Scientist: The target is an AsnC family transcriptional regulator from Thermoproteota, possibly a single domain of it: MVELDEIDILILRLVIHDCSLSVREISRLLQKSPTTIAKKIQRLRDSGVIERCEAILDYKKLGYNIMALILINVEGAHIEDVEKMLSSEPNVRAVYDITGEFDVAIIALFRDVDELDRFVKRLLKNPYVKRSVTNVIFKAVKDGVNIDVFG

The starting design is a 70-residue minibinder: MVRFRRRRDVRRFARDVVYVLMEPNGIKSRELLRRVEREALRELDKLPLPLSSREVIRIAMKVFEALRNQ

Modelled complex:
Amino acid sequence: MVELDEIDILILRLVIHDCSLSVREISRLLQKSPTTIAKKIQRLRDSGVIERCEAILDYKKLGYNIMALILINVEGAHIEDVEKMLSSEPNVRAVYDITGEFDVAIIALFRDVDELDRFVKRLLKNPYVKRSVTNVIFKAVKDGVNIDVFG
Amino acid sequence: MVRFRRRRDVRRFARDVVYVLMEPNGIKSRELLRRVEREALRELDKLPLPLSSREVIRIAMKVFEALRNQ
């Protein structure tokens, strides 16, 4: 669908690791003009191949001491309604529509057990939520943004 | 400028930097690529974390230049 040339791929190989690399630094590495690199990066952004650049935060250093995987069963006709509500929750980092025993999986971060408890209780008050299972995550061993597309 | 706090992330970036350096210099040898990769990773593993992207690029380029001229 999106057509990528060899230089586009080389740009992506760099920016997947550090999207703050300057046009000048990339230009030097690839031995292409800064104008060429800037145009290609803009096209990669405009096409949505590069969706966005975000800082990755260490939430533990910000006082978010609990990470949880919460698995949720939802009344079938209302899965999208629950997903929309969950997507608006400030503590929810990810919402997945999944197959298998559960309908929705979320990753959420909380400052302490009381905050997690209040969230789960609020979730279970939703009339379309049939049940949930909370798995406190002891350690995020690998929690990256992108897979190794080019390796 | 990113600072890499994990060896895995340093090594992944370094491999891509080395790869990117080959194409504009007309180098198609997989043997040279692997050798530059291996040497760059060895040099980077000697340095304490964190490492910035600039430091990783500098070392990869230094190793690349040294080995391409052999």
């Amino acid at each position: 669908m999106v057509e990528l040339d060899e230089i586009d791929i080389l740009i992506l190989r760099l920016v997947i690791h550090d999207c703050s690399l300057s046009v000048r630094e990339i230009s030097r590495l690839l031995q292409k003009s800064p104008t060429t690199i800037a145009k290609k990066i803009q096209r990669l952004r405009d096409s949505g191949v590069i969706e966005r650049c975000e800082a990755i935060l260490d939430y533990k250093k910000l006082g978010y001491n609990i990470m949880a995987l919460i698995l949720i069963n939802v009344e079938g006709a209302h899965i999208e309604d629950v997903e929309k509500m969950l997507s608006s929750e400030p503590n929810v980092r990810a919402v997945y529509d999944i197959t298998g025993e559960f309908d929705v999986a979320i990753i959420a971060l909380f400052r302490d057990v009381d905050e997690l408890d209040r969230f789960v209780k609020r979730l279970l008050k939703n009339p379309y939520v049939k049940r949930s299972v909370t798995n406190v995550i002891f350690k995020a061993v690998k929690d990256g943004v992108n897979i190794d597309v080019f390796g | 400028m990113v600072r890499f706090r994990r060896r895995r992330d340093v090594r992944r970036f370094a491999r891509d930097v080395v790869y990117v350096l080959m194409e504009p210099n007309g180098i198609k040898s997989r043997e040279l690529l692997r050798r530059v990769e291996r040497e760059a990773l060895r040099e980077l593993d000697k340095l304490p974390l964190p490492l910035s992207s600039r430091e990783v690029i500098r070392i990869a380029m230094k190793v690349f230049e040294a080995l391409r001229n052999q």

Where do they meet?

Colleague: The binder's first helix lies across the target's Leu10, Leu14, Leu21, Leu29 and Leu30, a nonpolar patch bordered by Arg13, His17, Asp18, Arg28 and Gln31. Its N-terminal loop and third helix add contacts. Every structure and binding outcome here is computed rather than measured.

Scientist: Call the best design so far the parent, with each change made to that binder. What does M61E do? Met61, in helix 3, rests against the target's Arg28 and Leu29.

Colleague: Predicted affinity holds level, and the parent stays. The glutamate forms a salt bridge with target Arg28, which may just repay the lost packing.

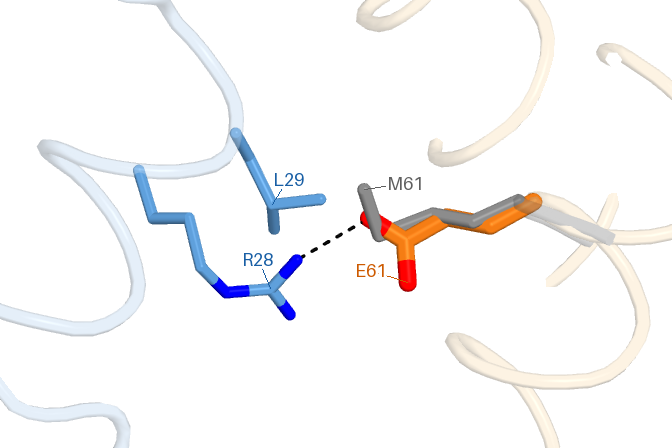
M61E beside Arg28 and Leu29, with the old side chain gray, the new one orange and target residues blue. The close-ups each come from a single predicted structure, whose polar contacts are dashed; the text goes by what most predictions agree on, which may be fewer bonds.

Scientist: In helix 1, binder Glu23 touches target Leu10. What about E23A?

Colleague: It is predicted to bind about as well and is not kept. Alanine still reaches that leucine, suggesting the carboxylate is dispensable. Elsewhere, binder Phe13 leaves target Leu21, and binder Asn25 loses its hydrogen bond to target Gln31.

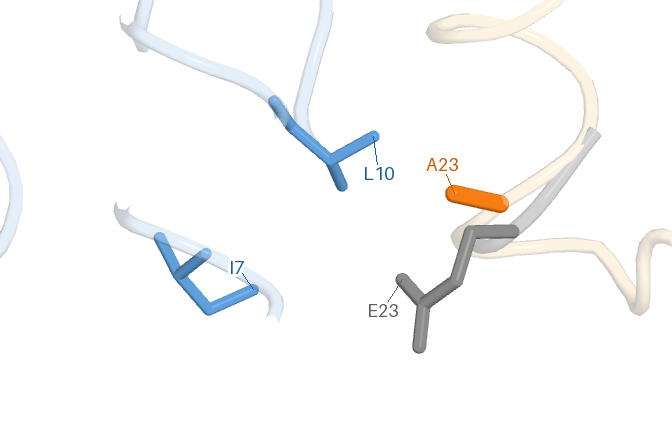
E23A with the target's Ile7 and Leu10.

Scientist: Take F13N, Y19L and E23Q together, all in helix 1. Phe13 lies against target His17 and Leu21, Tyr19 against target Leu10 and Arg13, and Glu23 against that same Leu10.

Colleague: The modelled interface deteriorates sharply. No reliable placement emerges, so new contacts are unknown. Removing both aromatic rings may cost too much packing, but no single change can be blamed.

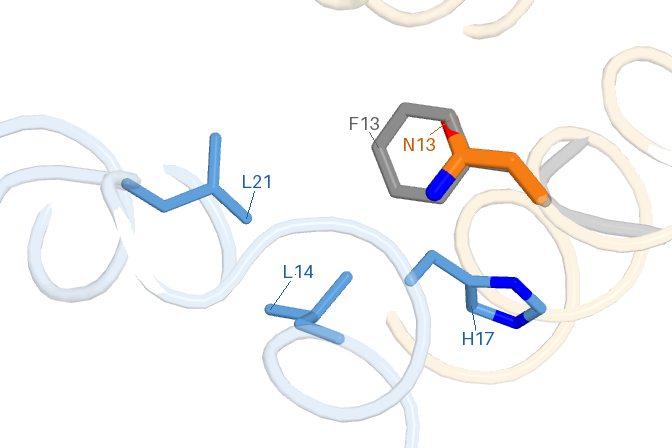
F13N overlaid on the parent's pose, near target Leu14, His17 and Leu21.

Scientist: And M1Y, F13H and Y19H? The binder's terminal Met1 grazes target Asp18 and Ser20, while its two rings pack as just described.

Colleague: This design is predicted to bind far worse. Tyr1 remains marginal. The binder's histidines keep target His17 and Arg13 but give up Leu21 and Leu10, although binder Ile57 picks up Leu21. Smaller, more polar rings probably cover those leucines poorly.

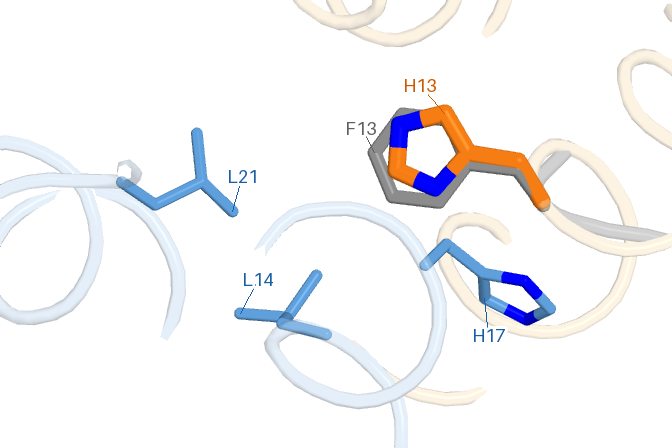
F13H with target Leu14, His17 and Leu21.

Scientist: How about R6P, V20S and I57V? The binder's loop Arg6 hydrogen-bonds to the backbone of target Val141. Val20, in helix 1, sits among target Leu10, Arg13, Leu14 and Leu30, and Ile57, in helix 3, meets target Leu29.

Colleague: Predicted affinity falls steeply, with no trustworthy bound arrangement. A serine hydroxyl amid leucines is a plausible cause, though the proline and the shorter valine could contribute.

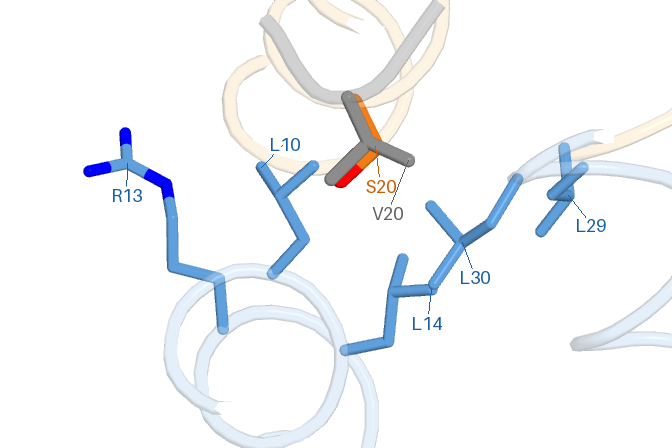
V20S among target Leu10, Arg13, Leu14, Leu29 and Leu30.

Scientist: What of V2N, R12A and E23A? Val2, in the binder's loop, touches target Asp18 and bonds to it through its backbone. In helix 1, Arg12 lies near target Lys142, and Glu23 on target Leu10.

Colleague: Together they are predicted to boost binding, and this becomes the parent. Asn2 keeps the Asp18 contacts and adds a hydrogen bond to the backbone of target His17, which Ala12 only brushes. Binder Met1 gains a backbone bond to target Ser20 and contact with Leu21, while binder Val20 reaches target Leu29. Since E23A alone was neutral, the gain likely comes from a better anchored loop, relief of repulsion from Lys142, or both.

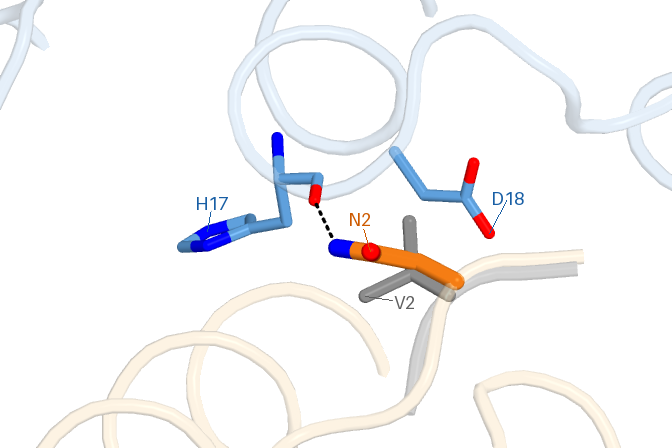
V2N beside target His17 and Asp18.

Scientist: On that parent, what does F13M do, replacing the ring against target His17 and Leu21?

Colleague: Predicted binding is essentially unchanged, so phenylalanine stays. Methionine retains only His17. Binder Ser53 now nestles against target Asp18, while binder Asn25 loses its bond to target Gln31. A sizeable nonpolar chain apparently can stand in for the ring.

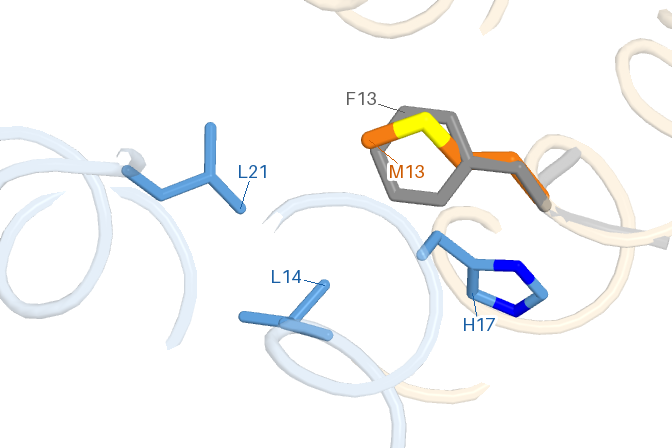
F13M with target Leu14, His17 and Leu21.

Scientist: Consider F4I, Y19F and L21M. The binder's loop Phe4 leans on target His17. In its first helix, Tyr19 covers target Leu10 and Arg13, and its own Leu21 meets target Leu29.

Colleague: The combination is predicted to diminish binding. Phe19 keeps the tyrosine's contacts, but Ile4 has no lasting partner and Met21 only skims Leu29, so those two seem likelier causes. The bond to target Gln31 also goes. A new salt bridge from binder Arg54 to target Glu25, and binder Ser53 settling against target Asp18, evidently do not compensate.

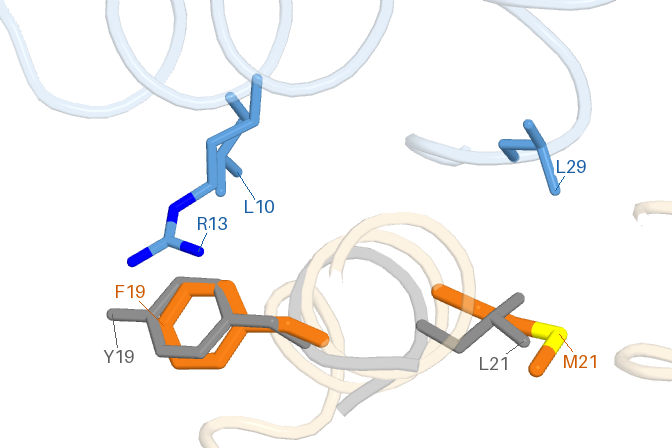
Y19F and L21M with target Leu10, Arg13 and Leu29.

Scientist: In this parent, binder Arg6 only grazes target Val141 and Lys142. Does R6Q matter?

Colleague: The modelled interface is about as good, and the parent stands. Glutamine makes no persistent contact, so this loop position probably contributes little.

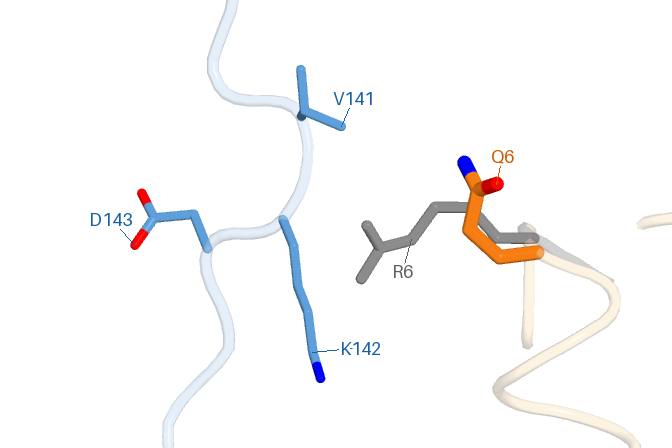
R6Q near target Val141, Lys142 and Asp143.

Scientist: What happens with M1K, D16N and N25L? Binder Met1 contacts target Ser20 and Leu21. In helix 1, Asp16 lies against target Arg13 and His17, with a salt bridge to the first and a hydrogen bond to the second, and Asn25 bonds to target Gln31.

Colleague: Predicted affinity falls a long way. The binder shifts: Lys1 has no stable partner, Asn16 merely brushes target Leu29, and Leu25 grazes target Arg13 and Asp148. Binder Pro24 also leaves target Leu30. The lost polar links may have held the helix in register, though their separate shares are unknown.

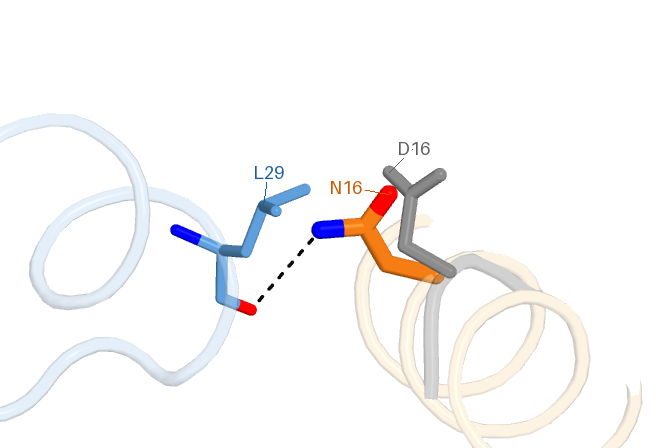
D16N near target Leu29, with the old binder overlaid on the new pose.

Scientist: And F13K alone, at the ring that meets target His17 and Leu21?

Colleague: It is predicted to bind much worse, with no dependable placement. Given that methionine is tolerated, the likely trouble is putting a charge against a largely nonpolar surface.

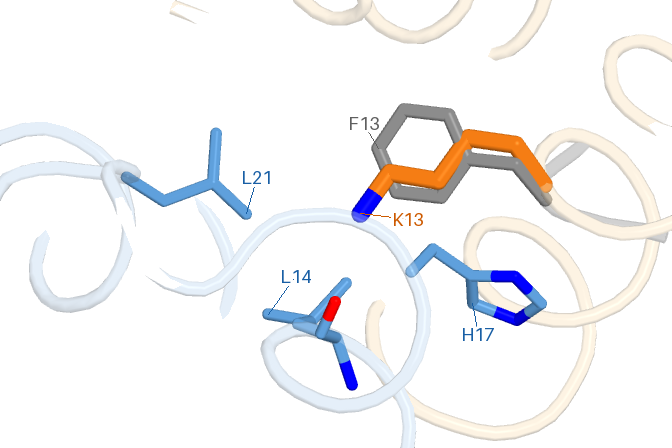
F13K overlaid on the parent's pose, with target Leu14, His17 and Leu21.

Scientist: How do V17Y, V20W and I57Y fare? Val17, in helix 1, scarcely reaches target Leu14. Binder Val20 contacts target Leu10, Arg13, Leu14, Leu29 and Leu30, and binder Ile57 shares Leu29.

Colleague: The modelled interface deteriorates severely, leaving the binder's position uncertain. Three bulky aromatics probably overfill a closely fitted surface. Tryptophan at the enclosed position 20 is a natural suspect, but it is not tested alone.

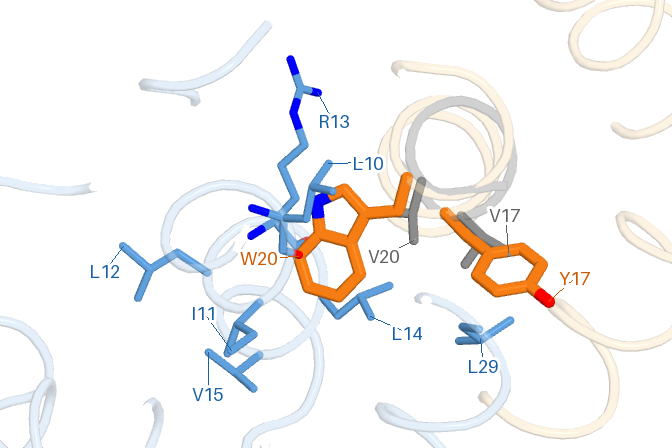
V20W and V17Y overlaid on the parent's pose, with target Leu10, Arg13, Leu14 and Leu29 among the residues drawn.

Scientist: Binder Pro24, in helix 1, rests on target Leu30. What does P24A give?

Colleague: Predicted affinity rises, making this the new parent. Alanine touches the same leucine, and binder Val20 actually loses target Arg13, so contacts do not explain the gain. Alanine may steady the helix by supplying the backbone NH that proline lacks.

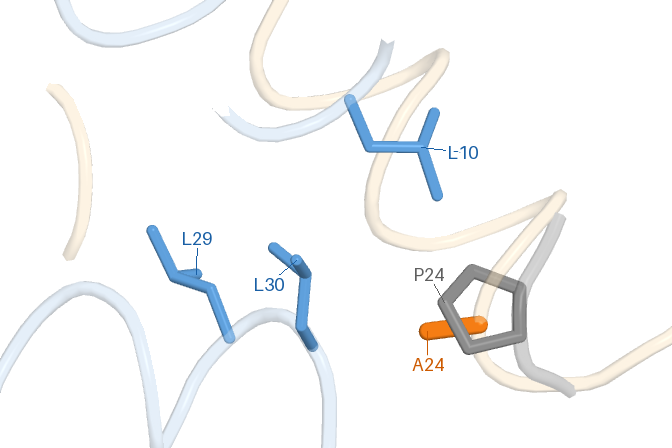
P24A with target Leu10, Leu29 and Leu30.

Scientist: What about I57L, where the isoleucine of helix 3 meets target Leu29?

Colleague: There is no clear change in predicted binding, and isoleucine stays. Leucine keeps that contact, as might be expected from its similar size and chemistry. Binder Met1 gains target Glu25, and binder Val20 trades target Leu29 for Arg13.

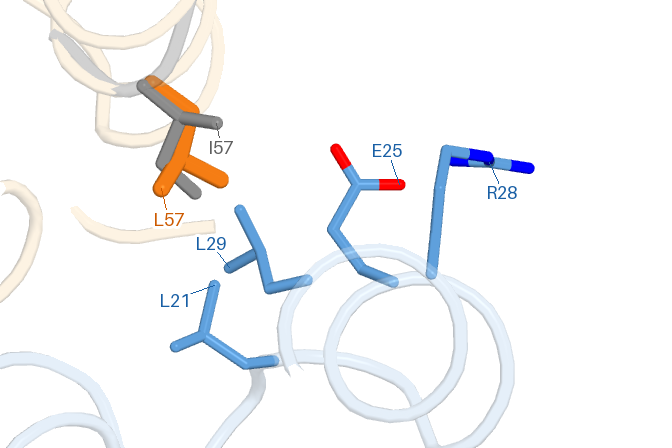
I57L with target Leu21, Glu25, Arg28 and Leu29.

Scientist: Suppose D16Y, S53I and I57Y come together. Binder Asp16 pairs with target Arg13 and His17. In helix 3, Ser53 hydrogen-bonds to target Asp18, and Ile57 touches target Leu29.

Colleague: They are predicted to diminish binding greatly, and no convincing complex forms. The replacements remove an acid and a well-placed hydroxyl while adding bulk, so lost polar pairing, crowding or both could be responsible.

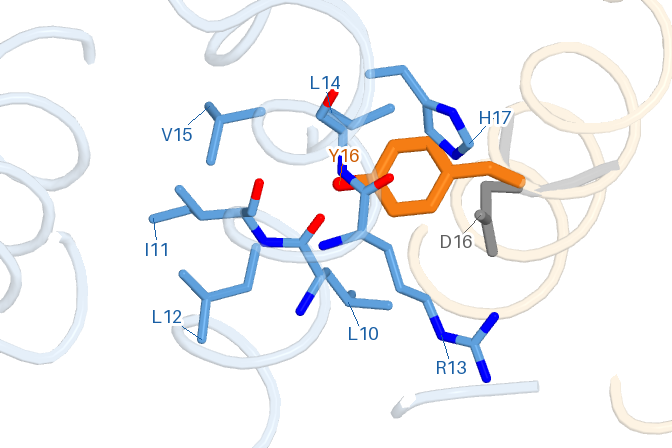
D16Y overlaid on the parent's pose, with target residues including Leu10, Arg13, Leu14 and His17.

Scientist: Early in helix 1, binder Arg8 lies against target Lys142. And R8I?

Colleague: The design is predicted to bind much like the parent, which is retained. Isoleucine finds no regular partner, suggesting that this contact between like-charged residues is worth little.

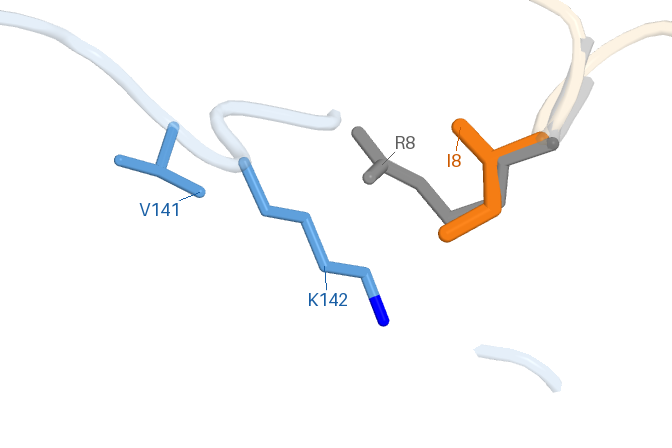
R8I near target Val141 and Lys142.

Scientist: What comes of M1R, F13K and Y19I? The backbone of binder Met1 bonds to target Ser20, binder Phe13 covers target His17 and Leu21, and binder Tyr19 covers target Leu10 and Arg13.

Colleague: Predicted affinity falls sharply, without a reliable pose to inspect. F13K alone did as much to the previous parent, so it may suffice here, and little can be learned about the other two changes.

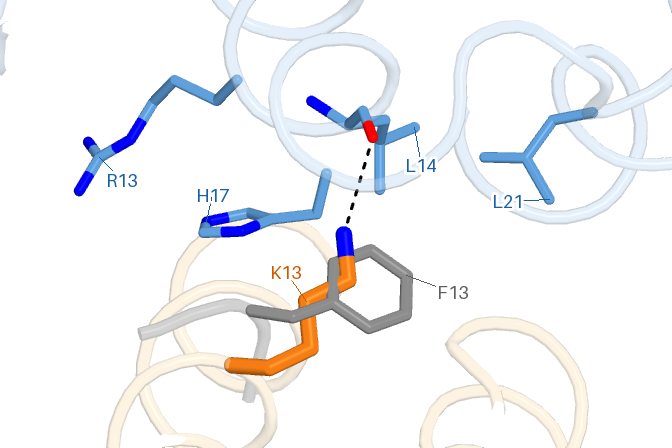
F13K with target Arg13, Leu14, His17 and Leu21.

Scientist: And M1S, F4Y and Y19F? Binder Met1 and Tyr19 start from those same contacts, with binder Phe4 against target His17.

Colleague: The modelled interface neither improves nor deteriorates appreciably, so the parent stays. Ser1 keeps the backbone bond to target Ser20, Tyr4 hydrogen-bonds to the backbone of target His17, and Phe19 packs as tyrosine did. The hydroxyl at 19 thus looks optional, which again points toward F4I or L21M in the earlier loss.

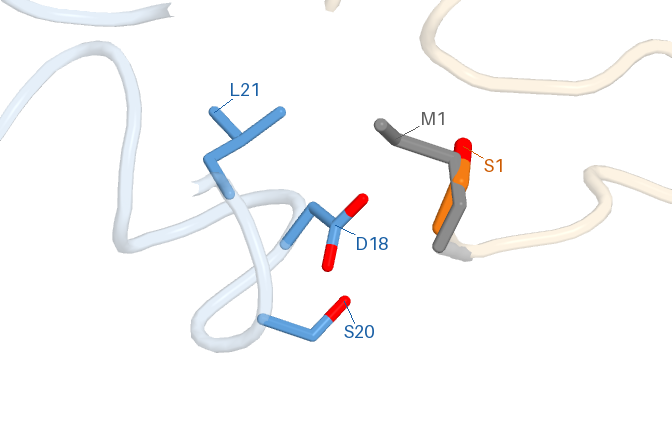
M1S with target Asp18, Ser20 and Leu21.

Scientist: What does M61F do, where the methionine lies on target Arg28 and Leu29?

Colleague: Predicted affinity stays about the same, and the change is not adopted. The ring makes no sustained contact. With glutamate also tolerated, this position appears peripheral.

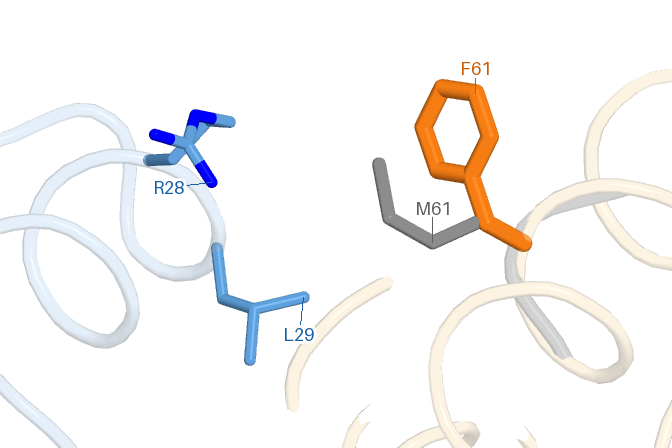
M61F beside target Arg28 and Leu29.

Scientist: Which design comes out best overall?

Colleague: The one carrying V2N, R12A, E23A and P24A. It is predicted to bind far better than the start, with a confidently modelled interface: MNRFRRRRDVRAFARDVVYVLMAANGIKSRELLRRVEREALRELDKLPLPLSSREVIRIAMKVFEALRNQ

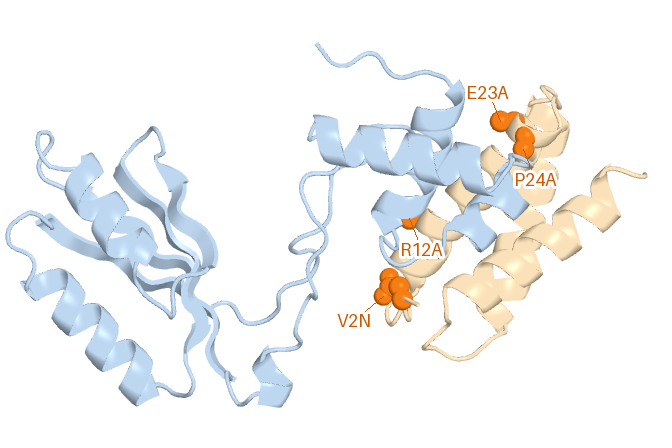
The whole final complex, with the target pale blue, the binder pale orange and side chains that differ from the start as orange spheres.

Scientist: So what does this target want from a binder?

Colleague: The predictions favor a closely fitting nonpolar face over its leucines. On the binder, that means phenylalanine or methionine at 13, tyrosine or phenylalanine at 19, compact Val20, Leu21, and isoleucine or leucine at 57. Alanine suffices at 23 and is preferred to proline at 24.

Around that face, they favor keeping polar partners: binder Asp16 for target Arg13 and His17, binder Asn2 for target His17 and Asp18, and binder Ser53 for target Asp18, with a neutral residue at binder position 12. Support for these, and for positions 19 to 21, comes from combined changes and is less certain. Binder positions 6, 8 and 61 look permissive.

The clearest thing to avoid is lysine at binder position 13. The predictions also disfavor combinations that make the nonpolar face more polar, crowd it with large aromatics or remove the acid at 16.